# A minibinder for a Microbacterium NUDIX hydrolase

The target was a NUDIX hydrolase from Microbacterium.

Target sequence: MAQGHGAGAFPASGAPVGSGVFSEGGATPAAASSIDVGLSTAAPATTAERIVGEQFAPSWLPAGSRVQWIAGAAPPSPMGLVRLLIRDGDRVFCVPRERSGALDLPTRRVSEADPAGLKAVLALGIEVTGSTEPPRWVGAVRNIVPAPSGDYGWPAPVAHFGVWQMQSMPHIDGQWLDAGEETSSLKERHWFPLLALDRLP

Starting binder sequence: GQLEREFAEAERLLASLTARTEALEAIYRRLMASGEPYTTPEGRARLAEIRRLFEQYSVRFEIIGERFAELERRAR

Backbone model:
């Protein structure tokens, strides 16, 4: 069936990219309007990045560092890690971290070949949900580390830890944690302040 | 077997992505027919957004294509 597909069998390299080269006869009209294609529902003037929080000298970073919480615009580079936010009401879907077992959003490390994390988050979304739904950018934790220690394993002096959301439900094992409870373990996560952002229209 | 199931899943992903691409193409055609990209800043911004989405769709097709290539190697 699909076994015969060569390099050009998928329109990945020939897909409409920037120049507006689209097949005139290929459009299929009927179901198109109901499918989520990833378009923003917000007003188009959301081009500027916002710094929505900042902390100087955080204890988990080398001396002289700071962390920012950012929203808006496009995913920044360099991206070190991507996370998926999937909600059911006030609950968020979590998986155990490989080393500690502590529950966290699903994650994927970003390779240097993918500096904004786009390939990583698209692959993560398919892995977690089995869906090609486009993830929506929420925001990032930005580490600013001018003097990285020898075992600091992220891009320096700046690294980003981005969060995207999807509406598709997970098809992998995990747990739903309440993000609204005062005792929620999620409040210890560095990305937690970003949860307020995705509730904004 | 498992390999057959993985091929079927990749085919489902490809079909789903193709449908989303066709939907985006329809939205693009309606926008261009409106003339708004040539007459308003809002239309220009929407066109730029659609073009960025097409670039992201190209990456998704690449991911699925890599999956098919891996499955084909395993089938031999």
């Amino acid at each position: 069936m699909a076994q015969g597909h060569g390099a050009g069998a998928f329109p990945a390299s020939g897909a409409p990219v920037g120049s507006g080269v689209f097949s005139e006869g290929g459009a299929t009209p009927a179901a198109a309007s109901s499918i989520d294609v990833g378009l923003s529902t917000a007003a188009p003037a959301t081009t500027a990045e916002r710094i929505v929080g900042e902390q100087f000298a955080p204890s988990w970073l080398p001396a002289g560092s700071r962390v920012q919480w950012i929203a808006g615009a496009a995913p920044p580079s360099p991206m070190g890690l991507v996370r998926l936010l999937i909600r059911d009401g006030d609950r968020v879907f979590c998986v155990p971290r490989e080393r500690s077992g502590a529950l966290d959003l699903p994650t994927r490390r970003v390779s240097e070949a993918d500096p904004a994390g786009l390939k990583a988050v698209l692959a993560l979304g398919i892995e977690v949900t089995g869906s090609t739904e486009p993830p929506r950018w929420v925001g990032a934790v930005r580490n600013i580390v001018p003097a990285p220690s020898g075992d600091y394993g992220w891009p320096a002096p700046v690294a980003h830890f981005g969060v995207w959301q999807m509406q598709s439900m997970p098809h992998i094992d995990g747990q739903w944690l309440d993000a609204g409870e005062e005792t929620s373990s999620l409040k210890e996560r560095h990305w937690f302040p970003l949860l307020a952002l995705d509730r904004l229209p | 077997g498992q390999l057959e199931r993985e091929f079927a899943e990749a085919e489902r992903l490809l079909a789903s992505l193709t449908a989303r691409t066709e939907a985006l193409e329809a939205i693009y055609r309606r926008l261009m027919a409106s003339g708004e990209p040539y007459t308003t800043p809002e239309g220009r911004a929407r066109l730029a957004e659609i073009r960025r989405l097409f670039e992201q769709y190209s990456v998704r097709f690449e991911i699925i294509g890599e999956r098919f290539a891996e499955l084909e190697r395993r089938a031999r």

All structures and binding outcomes here were computed, not measured.

## Contacts along both binder helices

The first variant carried Q56->H, in binder helix 2, where the glutamine had rested against target L118. Note on Q56->H: predicted binding went down sharply from the starting design. The complex could not be modelled reliably. A rigid ring may have fitted less easily than a flexible amide in these surroundings.

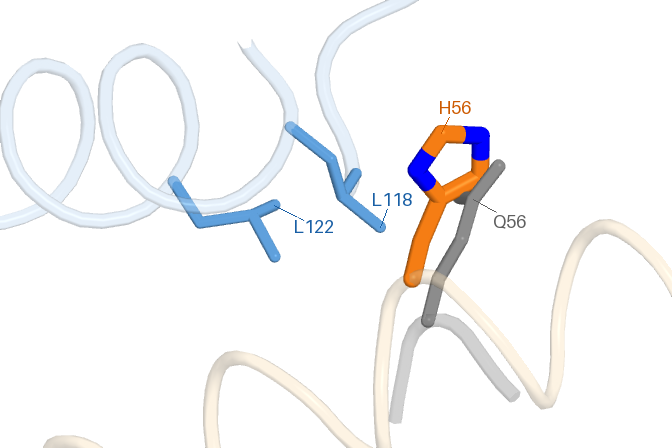
Q56->H laid onto the earlier pose near target L118 and L122, with the old side chain gray, the new one orange and target residues blue. The close-ups each come from a single predicted structure, whose polar contacts are dashed; the text follows the consensus of the predictions, so the two can differ.

Next came R29->F/L53->F/F54->L/E66->D. Binder R29 had grazed target F22, L53 had lain against target G38 and L39, F54 had no steady partner, and E66 had formed a salt bridge with target K119. The combination likely disfavored complex formation strongly, and no dependable pose emerged. Crowding at 53 or the shorter reach of aspartate could have contributed, but neither was tested alone.

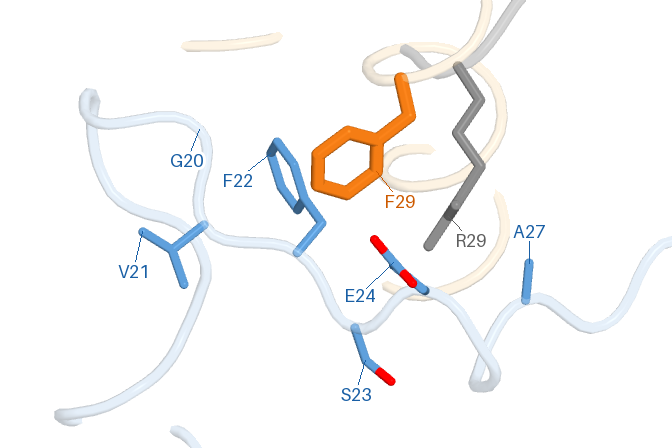
R29->F laid onto the earlier pose, near target V21, F22 and S23.

A23->V enlarged a helix 1 residue that had nestled against target A32 and I35. With A23->V, affinity for the target probably decreased greatly. The binder's placement became uncertain. Valine is bulkier than alanine and less suited to a helix, and either property could have disturbed this close approach.

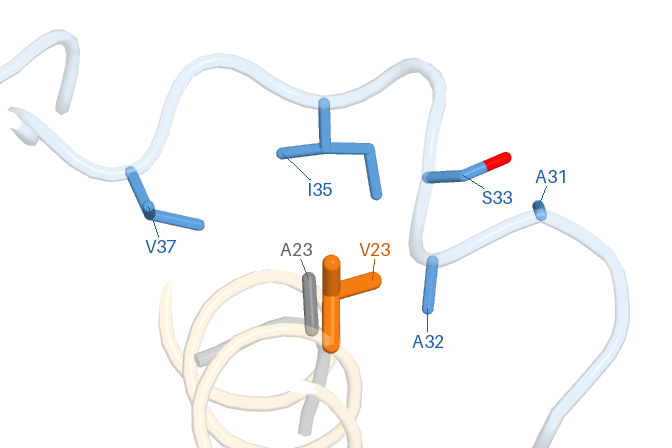
A23->V laid onto the earlier pose, beside target A32, I35 and V37.

L17->T/R20->Y/A23->M/E25->L also changed helix 1. Binder L17 had touched target T132, A23 had met target A32 and I35, and E25 had no regular contact. R20 had lain along target I35, T132, E133 and P134, hydrogen bonding to T132 and to the backbones of D36 and T132. Versus the running best, still the starting design, this variant was probably a much weaker binder. It gave no trustworthy pose. Tyrosine could hardly have reproduced the arginine's hydrogen bonds, though the other mutations may have mattered too.

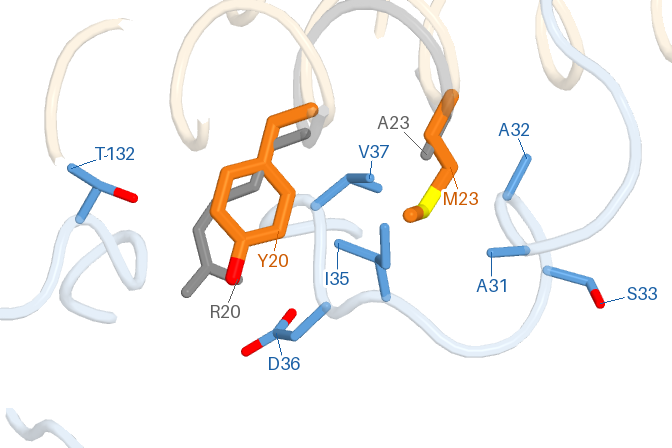
R20->Y and A23->M laid onto the earlier pose, with target A32, I35, D36 and T132.

E11->W/A23->I/E49->Y/E55->F put large side chains on both helices. Binder E11 and E55 had no steady partners, A23 had adjoined target A32 and I35, and E49 had touched target L39 and S40, hydrogen bonding to the S40 backbone. These mutations left the binder far weaker in prediction, with no settled pose. Each enlargement of A23 had now accompanied a large loss, consistent with limited room there, although only valine was tried alone.

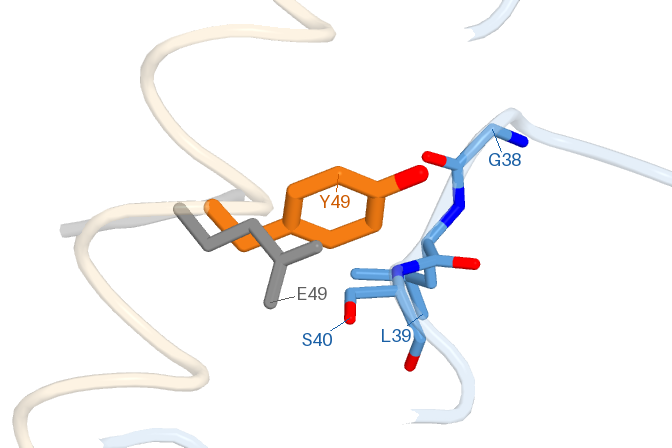
E49->Y laid onto the earlier pose, next to target G38, L39 and S40.

E72->N removed a charge near the end of helix 2, at a position with no lasting target contact. Note on E72->N: modelled binding fell steeply. No reliable complex was obtained, and the contacts did not explain why. The starting pose may simply have been easy to upset.

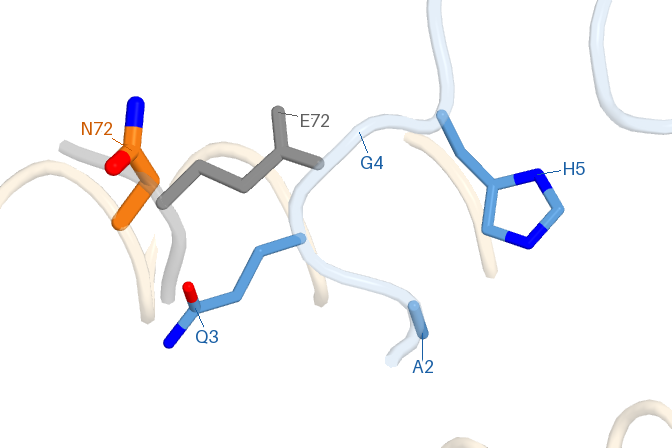
E72->N laid onto the earlier pose, near target A2, Q3, G4 and H5.

## The target loop from L39 to P44

E42->H replaced a glutamate early in binder helix 2 that had leaned on target P44. E42->H likely disfavored complex formation by a wide margin. The histidine only brushed target A43, and the pose moved. Binder L13 lost target T132, E49 stopped packing against target S40, and E62 lost its salt bridge to target K119. A change at one edge thus seemed to loosen distant contacts.

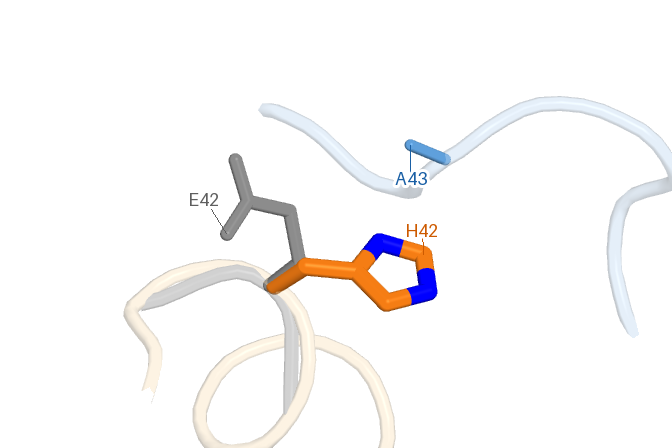
E42->H near target A43, with the old binder laid onto the new pose.

## Around the target's L122 and T132

In L17->F/E55->M/V59->Q/R60->K, the original binder L17 had touched target T132, V59 had met target K119 and L122, and R60 had reached target L122 and P134. E55 had no steady contact. With these substitutions, affinity probably dropped a long way, and the binder found no convincing placement. Glutamine added polarity beside target L122 and lysine kept a charge there, a plausible mismatch that this variant could not isolate.

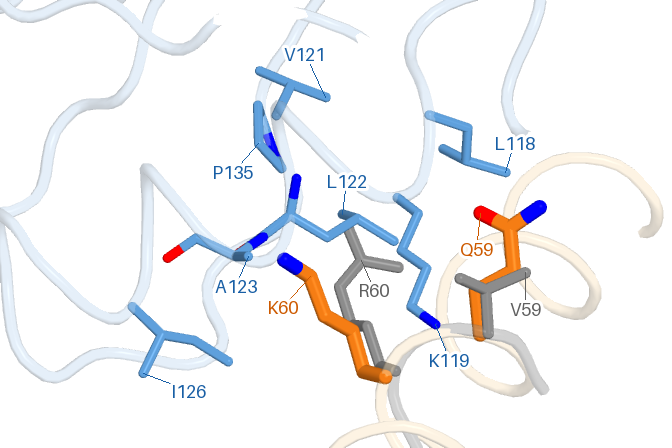
R60->K and V59->Q laid onto the earlier pose, among target L118, K119, L122 and I126.

S16->M/R46->E/F54->S/E72->A followed. Binder S16 had hydrogen bonded to target T132, while R46 had lain on target L39 and hydrogen bonded to the S40 backbone. F54 and E72 lacked steady partners. Versus the running best, the variant was probably much the weaker binder. Its pose was unresolved. Neither methionine nor glutamate could donate a side-chain hydrogen bond as the old residues could, which may account for part of the loss.

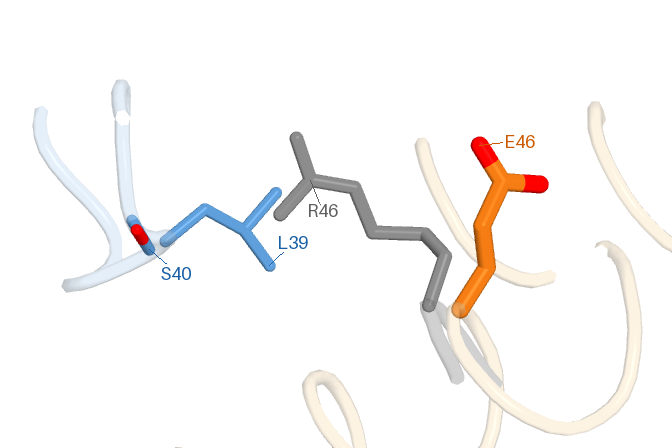
R46->E laid onto the earlier pose, beside target L39 and S40.

R60->F exchanged the helix 2 arginine that had contacted target L122 and P134 for an aromatic ring. R60->F left the binder much stronger in prediction, and the variant became the running best. The phenylalanine kept those partners and added target I126, T132 and E133. As the pose shifted, binder E49 traded packing against target S40 for a further hydrogen bond to it, and Y57 stopped packing against target V37. Target L122, I126 and P134 form a nonpolar patch, which probably suited a hydrophobic side chain better than a charged one.

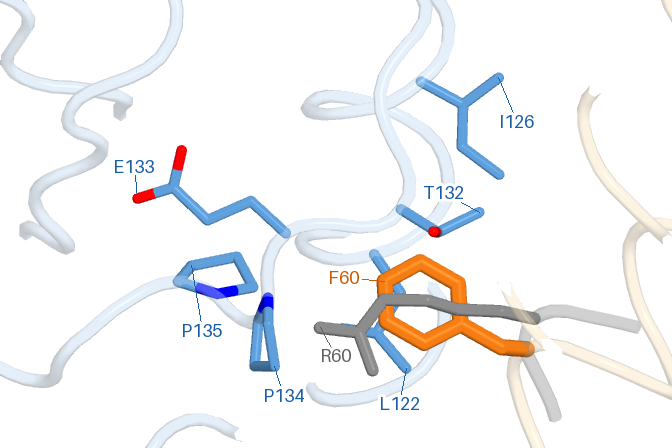
R60->F with target L122, I126, T132, E133 and P134.

R20->M/E22->D/L24->M/V59->A was built on the F60 design. Binder R20 had linked target I35 and D36 with T132 through P134 by packing and hydrogen bonds. L24 had touched target V37, V59 had covered target L118, K119 and L122, and E22 had no regular partner. Note on this combination: predicted binding went down heavily. No credible pose remained. Methionine could not supply the hydrogen bonds of R20 and alanine offered less surface than V59, but their separate costs were unknown.

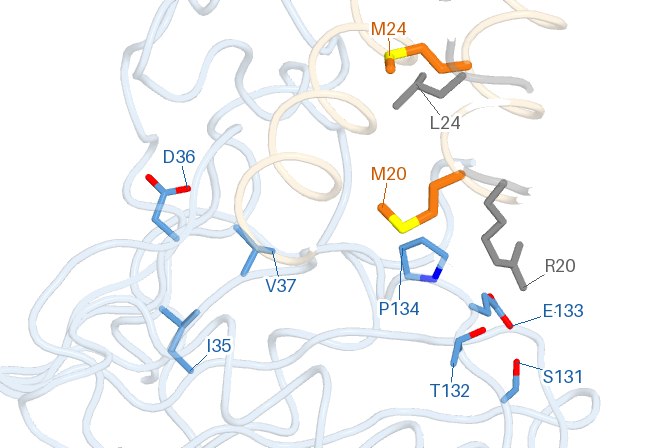
R20->M and L24->M with target I35, D36, V37, T132 and P134.

R51->Y/Q56->H/S58->A/F60->M altered helix 2. Binder R51 had skimmed target F10, Q56 had touched target L118, S58 had no steady contact, and F60 had filled the patch formed by target L122, I126 and T132 through P134. Together the mutations likely favored complex formation, and this variant became the running best. M60 kept the phenylalanine's partners except target E133, and H56 met target L122 as well as L118. Y51 and A58 made no steady contacts, and binder V59 lost target L118 as the pose adjusted.

Flexible methionine may have fitted the patch well, and alanine may have steadied the helix, but no single mutation could be credited. Q56->H alone had fared far worse in the starting design, so its effect apparently depended on its neighbors.

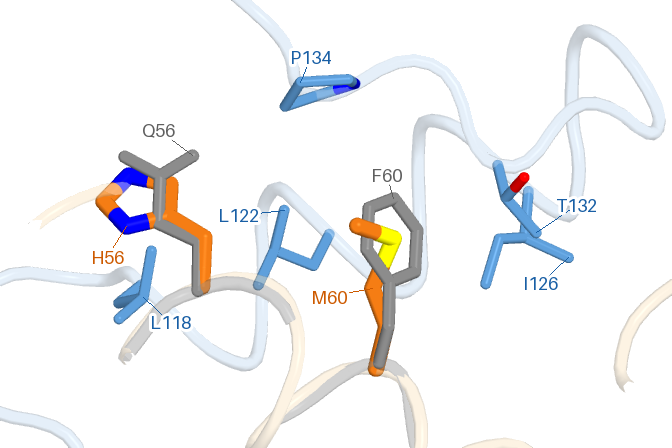
F60->M and Q56->H with target L118, L122, I126, T132 and P134, the old binder laid onto the new pose.

L24->A/L53->E/F61->P/F68->Y was then applied to the M60 design. Binder L24 had rested on target V37, and L53 on target G38, L39 and P134. F61 and F68 had no steady partners. With this set, affinity for the target probably decreased severely, and the complex could not be placed with confidence. Lost hydrophobic surface at 24, a charge among nonpolar neighbors at 53 and a proline within helix 2 were all possible causes.

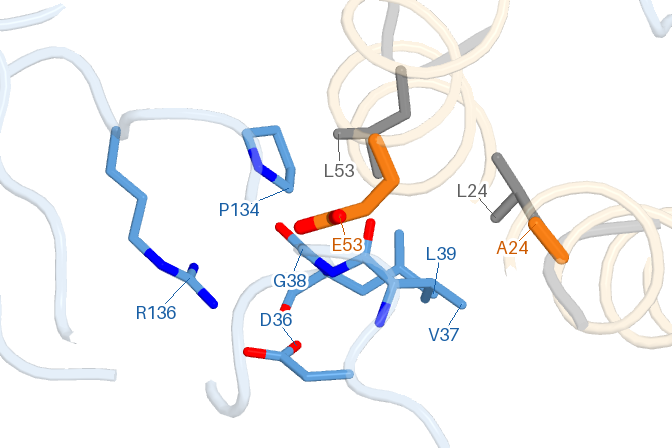
L53->E and L24->A laid onto the earlier pose, near target V37, G38, L39 and P134.

## Binder helix 1 and the target's N-terminal stretch

L31->Q made a helix 1 position polar where the leucine had no steady target contact. Versus the running best, the L31->Q variant was probably about as good a binder, and it was not kept. The glutamine found no partner either, though the pose shifted and binder I50 gained contact with target L39. The interface appeared not to need the leucine.

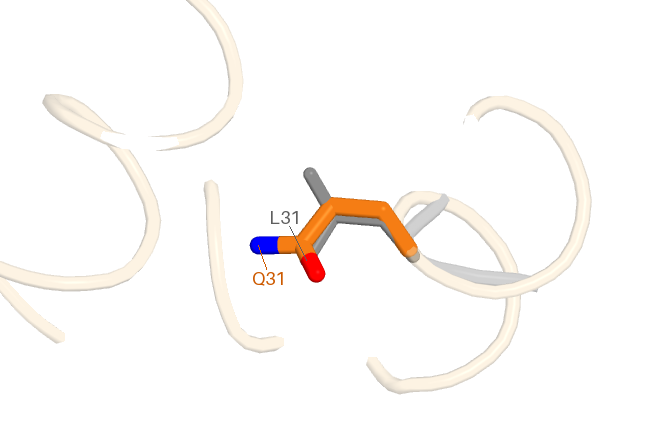
L31->Q with the old binder laid onto the new pose and no target residue close enough to draw.

F54->V shrank a helix 2 side chain that, in the running best, lay against target F10 and P11. F54->V left the binder about equally good in prediction and was not carried forward. Valine held target F10 but lost P11, while a shift in pose brought binder A23 against target A32. The full aromatic ring seemed dispensable here.

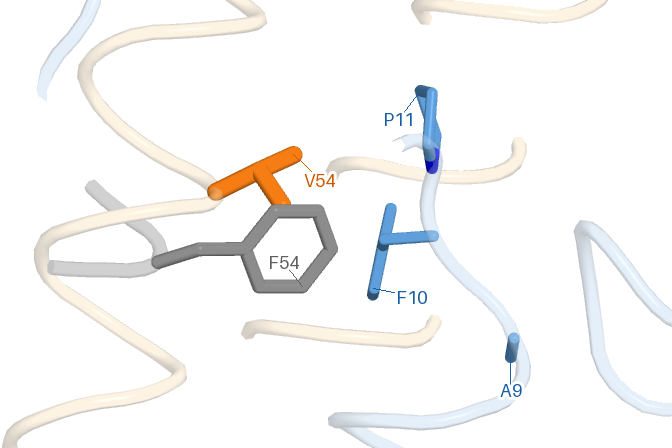
F54->V beside target A9, F10 and P11.

T18->S removed a methyl group from a helix 1 residue with no regular target partner. Note on T18->S: computed binding stayed about level, and the running best stood. The pose moved, but serine also made no steady contact, which probably explained the tolerance.

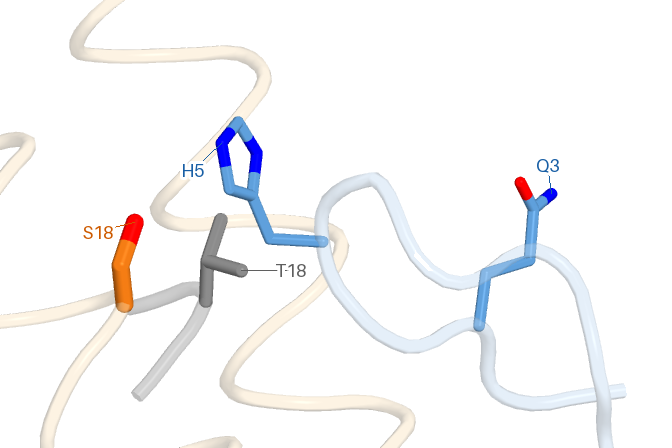
T18->S near target Q3 and H5.

R30->A removed a long, charged helix 1 side chain that had no lasting contact with the target. R30->A likely left complex formation essentially unaffected, and it was not adopted. Alanine remained out of contact despite a shift in pose, suggesting that this charge contributed little.

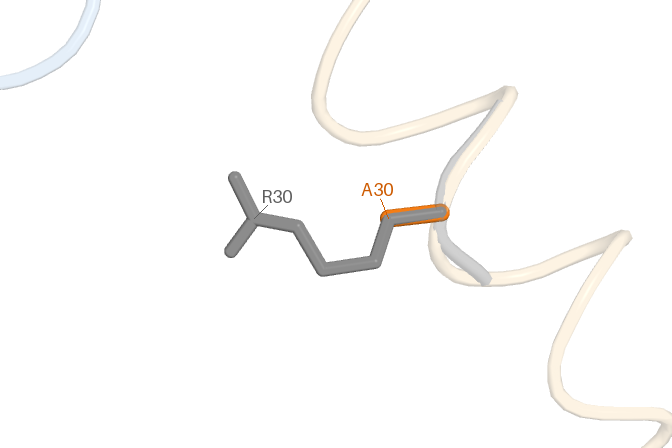
R30->A with the old binder laid onto the new pose and no target residue within drawing range.

## What the predictions favor for this target

The best design overall was the R51->Y/Q56->H/S58->A/F60->M variant. It differed from the start by R51->Y/Q56->H/S58->A/R60->M, had a confidently modelled interface and was predicted to bind far better.

Final binder sequence: GQLEREFAEAERLLASLTARTEALEAIYRRLMASGEPYTTPEGRARLAEIYRLFEHYAVMFEIIGERFAELERRAR

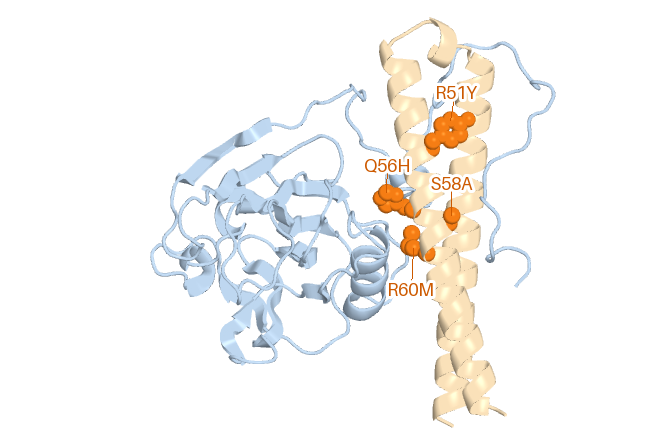
The whole final complex, with the target pale blue, the binder pale orange and the side chains that differ from the start as orange spheres.

Most clearly, the predictions favored a sizeable hydrophobic side chain at binder position 60, phenylalanine or methionine, against target L122, I126, T132 and P134. Binder L13, H56, V59 and I63 extended this packing along the target helix from L118 to I126, while E62 and E66 supplied negative charges for target K119.

Along the target's I35 to P44 loop, the favored design used a small residue at binder 23 and aliphatic side chains at 24, 27 and 53 against target V37 and L39. Hydrogen bonds ran from binder R20 to target D36 and T132, S16 to T132, R12 to G130, Y57 to V37, and R46 and E49 to S40. Support for most of these came from modelled contacts and combined mutations rather than isolated tests.

Binder positions 18, 30, 31 and 54 tolerated the single substitutions tried in the best design. The predictions argued against a charge at 60, extra bulk at 23 and histidine at 42, and, less directly, against removing the hydrogen-bonding groups at 16, 20, 46 and 49 or placing a charge at 53 or a proline inside helix 2.